Changes to a nanobody against a SnoaL-like domain-containing protein

The target was a SnoaL-like domain-containing protein from Xanthobacteraceae.

Target sequence: MDNATIISQLYESFARGDVTAVLERLDPAVEWFEAEGYPAVGGRHVGHAGVVEALSRVAADWDQLALIPDRFVAQDNCVIVLGVVSGSYRASRKSFRSRFAHEWLLRNGLVTLWRAHLDTALVREATTG

Starting nanobody, numbered sequentially along the chain: QVQLQESGGGLVQAGGSLRLSCAASGRITKNDVMAWFRQTPGKEREFVAAIVLANNETLYADSVKGRLTISRGNAKNTVSLQMNVLKPDDTAVYYCAAVLFENGQINGYWGQGTQVTVSS

Backbone model:
Amino acid sequence: MDNATIISQLYESFARGDVTAVLERLDPAVEWFEAEGYPAVGGRHVGHAGVVEALSRVAADWDQLALIPDRFVAQDNCVIVLGVVSGSYRASRKSFRSRFAHEWLLRNGLVTLWRAHLDTALVREATTG
Amino acid sequence: QVQLQESGGGLVQAGGSLRLSCAASGRITKNDVMAWFRQTPGKEREFVAAIVLANNETLYADSVKGRLTISRGNAKNTVSLQMNVLKPDDTAVYYCAAVLFENGQINGYWGQGTQVTVSS
């Protein structure tokens, strides 16, 4: 199975709520990089615990956070996914919508790195009340 | 659609133990994640532990490994946090969370929290 298919299936598993399938595709020492300017969660998270922590922190503060991929570009061990991310900040009730780029690195069919890029100025503006 | 209720908080002496419980009502599936966070005044919520309901895989923050244990409770849709050898630094409001992944969205549900206070 090529890397683009692996990552496409990973997004599908995420969309249907199959957290186990998502984690099984991640290396136990995976590096998970939330965008640095993302409030509270920005920066490096390691391993399955780090991933669940990051996702849980995002879910703590954001309502209706939606992640819609629309383009997959693969080369060697890297897959770049483009799409739109949106959500509403619970405390302010303000929303944001940003294009994203996700960098996925794989080795032997397992994700070793994920990195998110998005417009964190839009995210931070939504958090101000 | 999901409601969470924590219980088991209270005042305890340093070195003591508490067991927190969280009962979920509403639509929880075996693919969902339940977690504990804690928060002290003036700080952001801190991840403590999580359990993946499908396979009972448990995940812990480094700061709590070996002292706090998350597990499934005896009742349906219940998780527990066994807290041992408590330190004053463990004083916080403890929140139960459920993290659902539905239709490309991440949705979090939170209880109202239960206070744990550890005295010297």
């Amino acid at each position: 199975m090529d890397n683009a298919t692996i990552i496409s299936q990973l997004y599908e598993s995420f969309a249907r709520g199959d957290v186990t399938a998502v984690l099984e595709r991640l290396d136990p020492a995976v590096e998970w990089f939330e965008a640095e300017g993302y409030p509270a969660v920005g920066g490096r998270h390691v391993g399955h615990a780090g991933v669940v922590e990051a996702l849980s922190r995002v879910a703590a503060d954001w309502d209706q956070l939606a992640l819609i991929p629309d383009r997959f570009v693969a080369q060697d061990n890297c897959v770049i996914v483009l799409g739109v991310v949106s959500g509403s900040y619970r405390a302010s009730r303000k929303s944001f919508r940003s294009r994203f780029a996700h960098e996925w690195l794989l080795r032997n069919g397992l994700v070793t790195l994920w990195r998110a890029h998005l417009d964190t100025a839009l995210v931070r503006e939504a958090t101000t009340g | 659609q999901v409601q969470l209720q924590e219980s088991g908080g209270g005042l305890v002496q340093a070195g003591g133990s508490l067991r927190l419980s969280c009962a979920a009502s509403g639509r929880i599936t075996k693919n969902d994640v339940m977690a504990w966070f804690r928060q002290t005044p003036g700080k952001e919520r801190e991840f403590v532990a999580a359990i993946v309901l499908a396979n009972n895989e448990t995940l812990y923050a480094d700061s709590v490994k070996g002292r706090l244990t998350i597990s499934r409770g005896n009742a349906k849709n219940t998780v527990s946090l066994q807290m041992n050898v408590l330190k004053p630094d463990d004083t916080a409001v403890y929140y139960c969370a459920a993290v659902l992944f539905e239709n490309g969205q991440i949705n979090g549900y939170w209880g109202q929290g239960t206070q744990v206070t550890v005295s010297s």

All structures and outcomes described here were computed, and none was measured in an experiment.

Step 1. The CDR3 changes F101R and G108I were predicted to be deleterious relative to the starting design. The phenylalanine had rested against target F14, G17, V19 and L55, with a backbone hydrogen bond to G17. Arginine gave up that bond and the hydrophobic side chains, lying along target A15 to G17 instead. Isoleucine touched target S56, A59 and A60, but the glycine's backbone bond to R90 was lost. A charged side chain probably suited the nonpolar patch poorly.

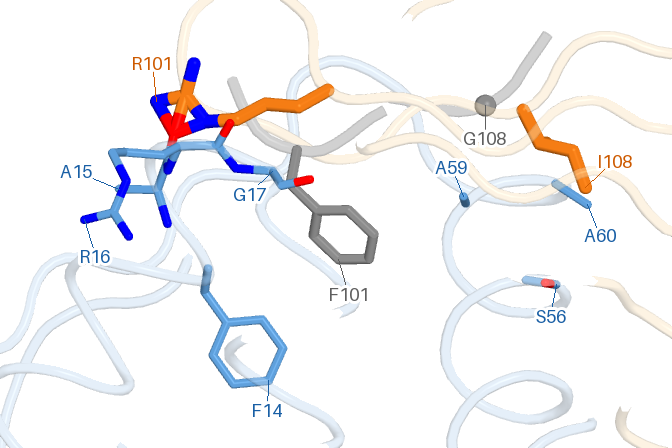
F101R and G108I near target F14 to G17, S56, A59 and A60, with old side chains in gray, new ones in orange and target residues in blue. The close-ups each come from a single predicted structure, whose polar contacts are dashed; only those that persist from model to model count as bonds in the text.

Step 2. V33E in CDR1 and F101S in CDR3 were expected to reduce affinity greatly. Glutamate traded the valine's packing against target V19 for a hydrogen bond to S56. Serine bonded to the backbone of target R16 but kept none of the ring's packing. Both changes withdrew nonpolar surface from target V19, and the new hydrogen bonds apparently did not compensate.

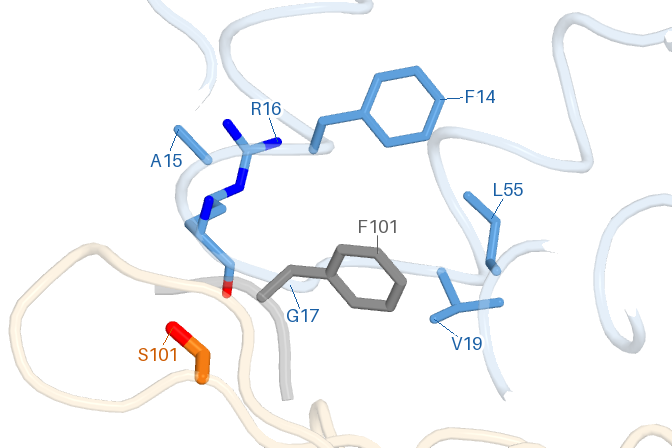
F101S beside target F14, R16, G17, V19 and L55.

Step 3. With E102D and G108Y, both in CDR3, predicted affinity was much lower. The glutamate had only grazed target A15, while the glycine backbone had bonded to target R90. The variant could not be placed reliably on the target, so its contacts offered no explanation.

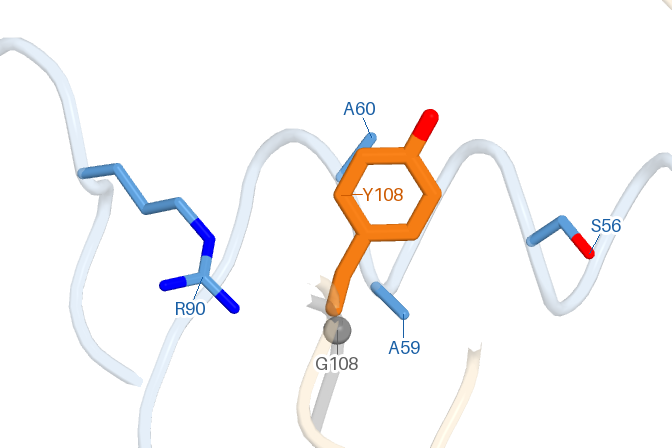
G108Y with target S56, A59, A60 and R90.

Step 4. E102N and N107R in CDR3 were predicted to be neutral. Binder position 102 stayed marginally in touch with target A15, and position 107 went from brushing target A59, D63 and Q64 to brushing A59 and R90. Such loose contact may explain why altering the charges mattered little.

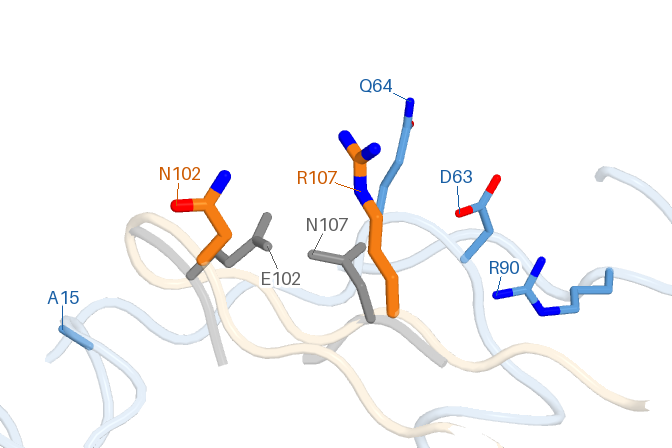
N107R and E102N with target A15, D63, Q64 and R90.

Step 5. Replacing two CDR3 glycines, through G104R and G108R, was predicted to be strongly deleterious. Both had bonded through their backbones, G104 to target A15 and L67 and G108 to target R90. No dependable bound arrangement emerged. Glycine permits tight turns and close approach, so the arginines may have disturbed the loop's fit.

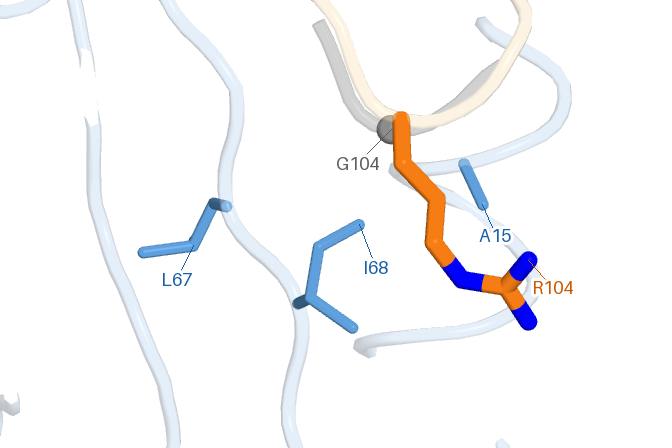
G104R near target A15, L67 and I68.

Step 6. N31R in CDR1 and I106L in CDR3 left predicted affinity about the same. Arginine kept the contact with target G17, lost D18 and bonded to the R16 backbone. Leucine exchanged target F14 for V58 while preserving the packing against A59 and L65 and the backbone bond to L65. A similarly sized aliphatic residue seemed able to do the isoleucine's job.

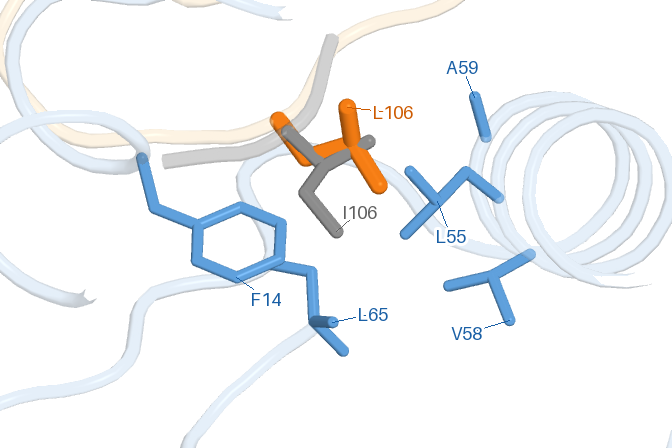
I106L among target F14, L55, V58, A59 and L65.

Step 7. N55T in CDR2 and V99T in CDR3 were level with the working design by the score. Binder position 55 settled more closely against target T20. At position 99, threonine kept the contact with target A59 and turned the packing against S56 into a hydrogen bond. Threonine has nearly the shape of valine, which probably made it easy to accommodate.

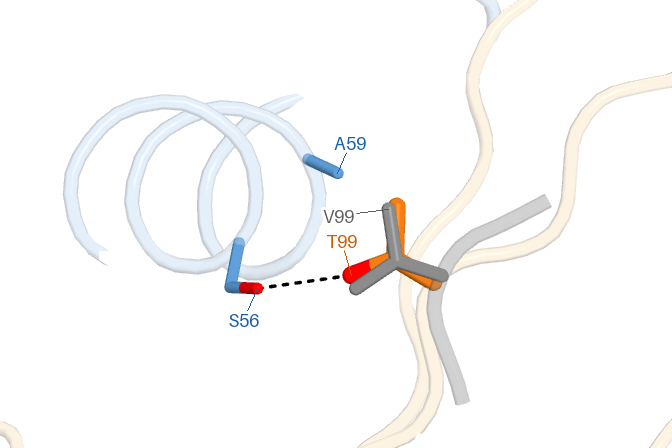
V99T facing target S56 and A59.

Step 8. The CDR3 pair V99Y and G108F was expected to reduce affinity sharply. The valine had sat against S56 and A59 on a target helix, and the glycine had bonded to target R90. Aromatic rings may have been too bulky here, but the modelled complex was too uncertain to show this.

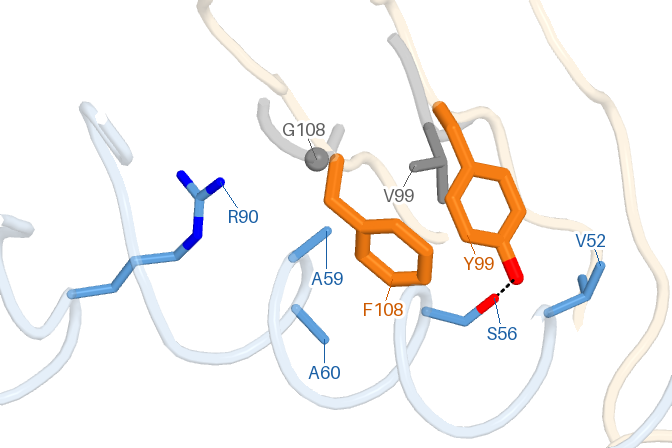
G108F and V99Y with target V52, S56, A59, A60 and R90.

Step 9. A35M in CDR1 and E57V in CDR2 gave a design that was inferior by the score. Methionine packed against target S56, which alanine had scarcely reached. Valine lost the glutamate's hydrogen bond to target H48 and found no stable partner. CDR3 also lost backbone bonds to target A15 and L67, so the cost could not be assigned to one site.

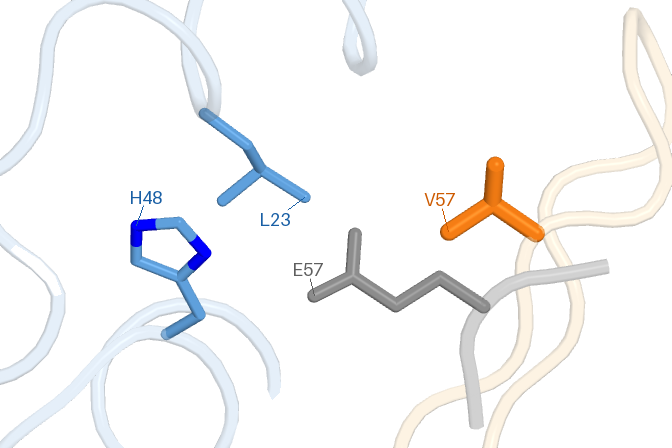
E57V near target L23 and H48.

Step 10. For V33Q in CDR1 with E57L in CDR2, predicted affinity was lower. Glutamine left target V19 and only skimmed target V52 and S56, while leucine replaced the bond to target H48 with a faint contact to L23. Binder F101 also drew away from target F14 and L55. As in step 2, a polar residue at position 33 may have been unfavorable.

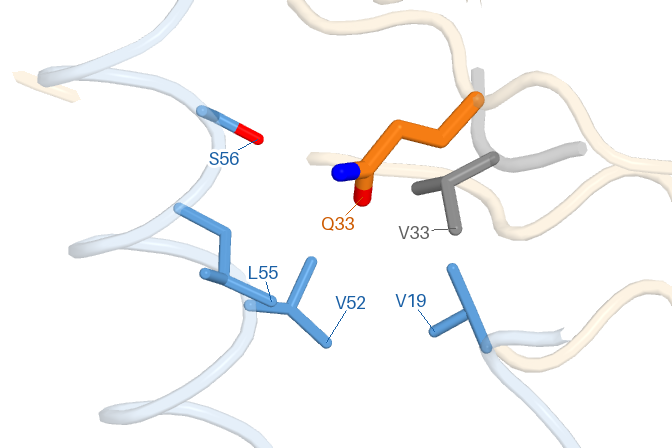
V33Q with target V19, V52, L55 and S56.

Step 11. E102F and I106L in CDR3 were predicted to be neutral. The glutamate had hardly engaged target A15, and the new ring made no lasting contact. Leucine again held target A59 and L65, including the backbone bond. The bond from binder E57 to target H48 disappeared, suggesting that it was dispensable.

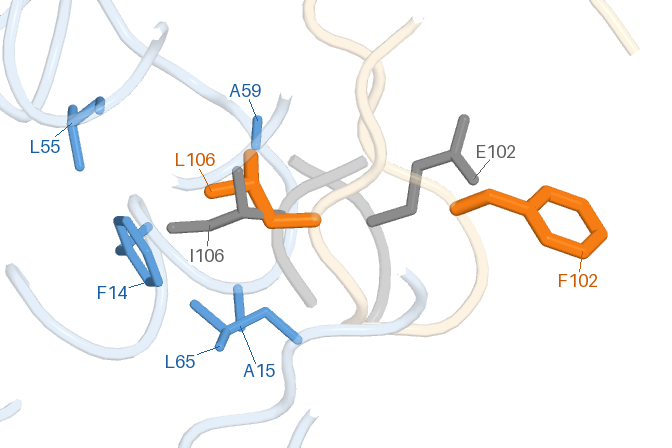
I106L and E102F with target F14, A15, L55, A59 and L65.

Step 12. V99A and F101Y in CDR3 were expected to reduce affinity. Alanine lost the packing against target S56 and retained only a trace of contact with A59. Tyrosine lay along target A15 to G17, away from F14, V19 and L55, and CDR3 lost backbone bonds to target A15, G17 and L67. Even an added hydroxyl may have been unwelcome in the nonpolar patch, although the shorter residue at 99 could also have contributed.

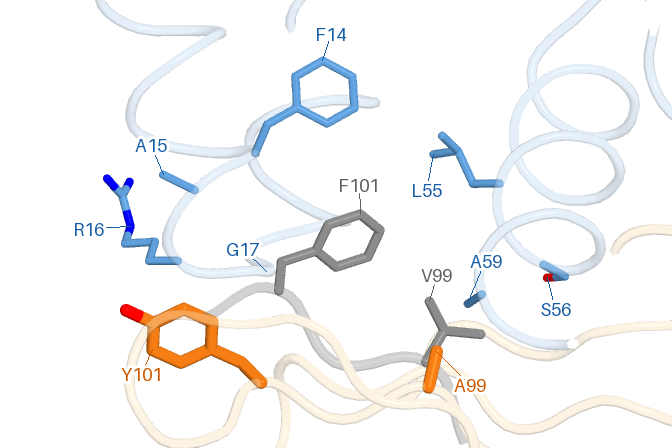
F101Y and V99A near target F14 to G17, L55, S56 and A59.

Step 13. A50L in CDR2 with I106W in CDR3 was far inferior by the score. Leucine firmed up a slight contact with target V52. Tryptophan lay against target F14, G17 and V19 and bonded to the F14 backbone, abandoning A59, L65 and the backbone bond to L65. Since leucine had been tolerated at 106, the larger ring probably did not fit the isoleucine's site.

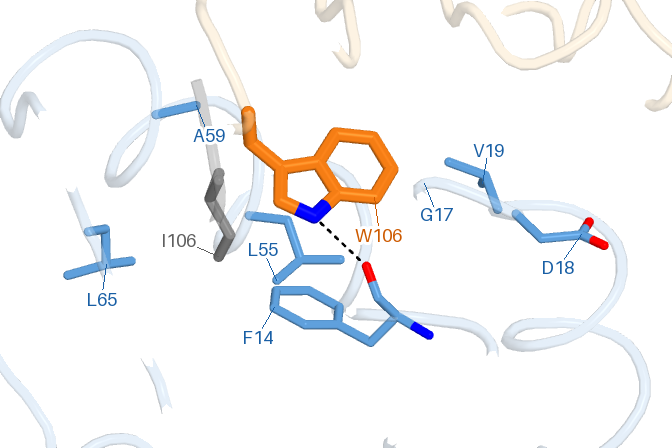
I106W with target F14, G17, V19, A59 and L65.

Step 14. A54S in CDR2 and N107Y in CDR3 were expected to leave affinity essentially unchanged. Both turned glancing contacts into closer ones, serine by a hydrogen bond to target T20 and tyrosine by packing against target Q64. Losses elsewhere, at target A15, D18 and L55, may have offset these gains. The working design was still the starting sequence.

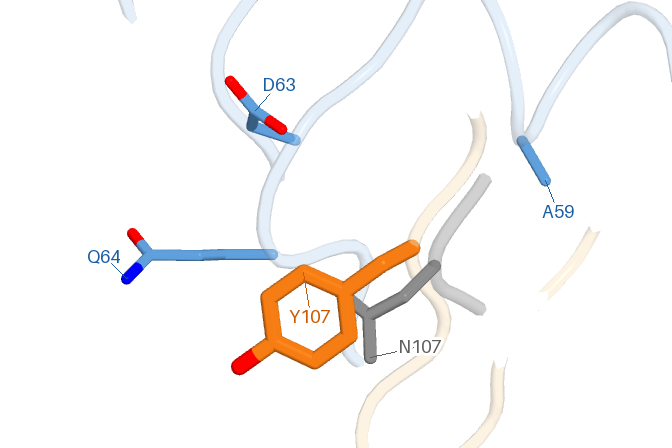
N107Y beside target A59, D63 and Q64.

Step 15. V33M in CDR1 and L59H in CDR2 were predicted to be beneficial, and both entered the working design. Methionine left target V19 for light contact with target V52 and S56, while histidine kept the leucine's partners, target H48, A49 and V52. The binder's own V52 now covered target V19, and binder N31 and N55 gained hydrogen bonds to the target's R16 backbone and T20, respectively. Some contacts were lost, including that of binder F101 with target F14. The benefit may have come from this wider resettling, since the changed residues' own contacts did not explain it.

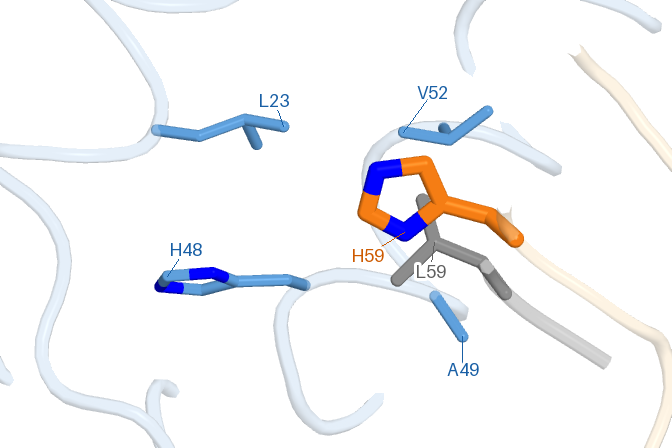
L59H with target L23, H48, A49 and V52.

Step 16. Adding E57D in CDR2 and Q105M in CDR3 was expected to enhance affinity over the new working design, and both were kept. In that design the glutamate had bonded to target T20, whereas the shorter aspartate merely brushed L23. Methionine lay against target Q64, as the glutamine had. Elsewhere, binder M33 closed onto target S56, F101 regained target F14, and G108 formed a backbone bond with target W62. The gain again seemed indirect, and neither change could be credited alone.

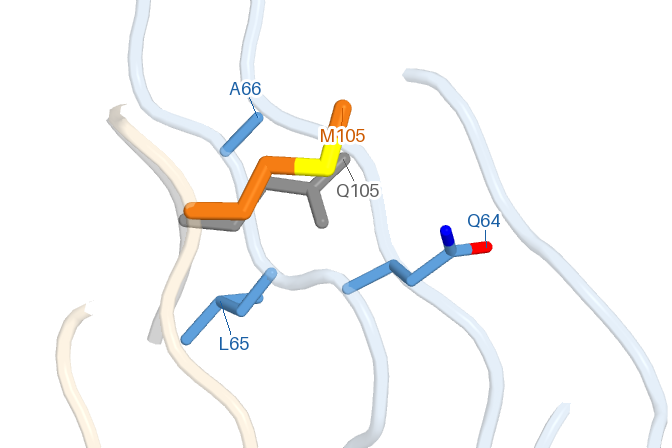
Q105M beside target Q64, L65 and A66.

The best design overall carried V33M, E57D, L59H and Q105M. It was far superior to the start by the score, and its interface was predicted with confidence.

Final sequence: QVQLQESGGGLVQAGGSLRLSCAASGRITKNDMMAWFRQTPGKEREFVAAIVLANNDTHYADSVKGRLTISRGNAKNTVSLQMNVLKPDDTAVYYCAAVLFENGMINGYWGQGTQVTVSS

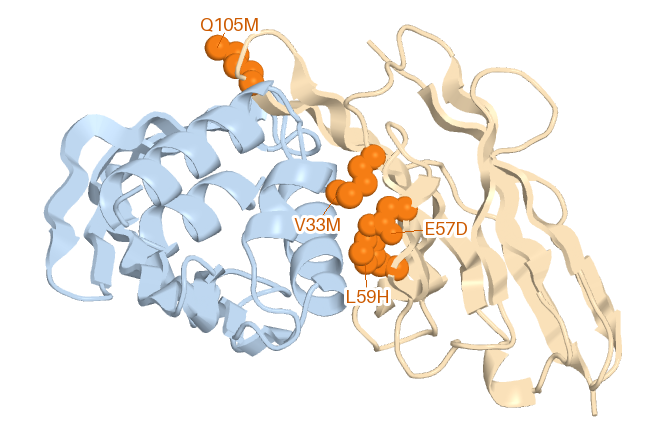
The final complex, with the target in pale blue, the binder in pale orange and the side chains that differ from the start as orange spheres.

The predictions favored an interface carried largely by CDR3. Its preferred side chains were phenylalanine at 101 against target F14, G17 and V19, isoleucine or leucine at 106 against target L65, and a compact valine or threonine at 99 against target A59. Glycine was favored at 108, within a stretch that bonded to the target backbone at A60, W62, Q64 and L65. Framework F37, F47 and W110, which were never varied, rested along the target helix from E53 to D61.

Around this core, the predictions favored methionine at binder position 33 together with histidine at 59, and aspartate at 57 together with methionine at 105. Positions 102 and 107 accepted quite different side chains without evident gain. The choices to avoid were more polar replacements for F101, tryptophan at 106, glutamate or glutamine at 33, aliphatic residues at 57, alanine or tyrosine at 99, and bulky residues in place of the CDR3 glycines. Because every change came paired with another, these preferences remained inferences, best supported where they recurred, at 101 and 108.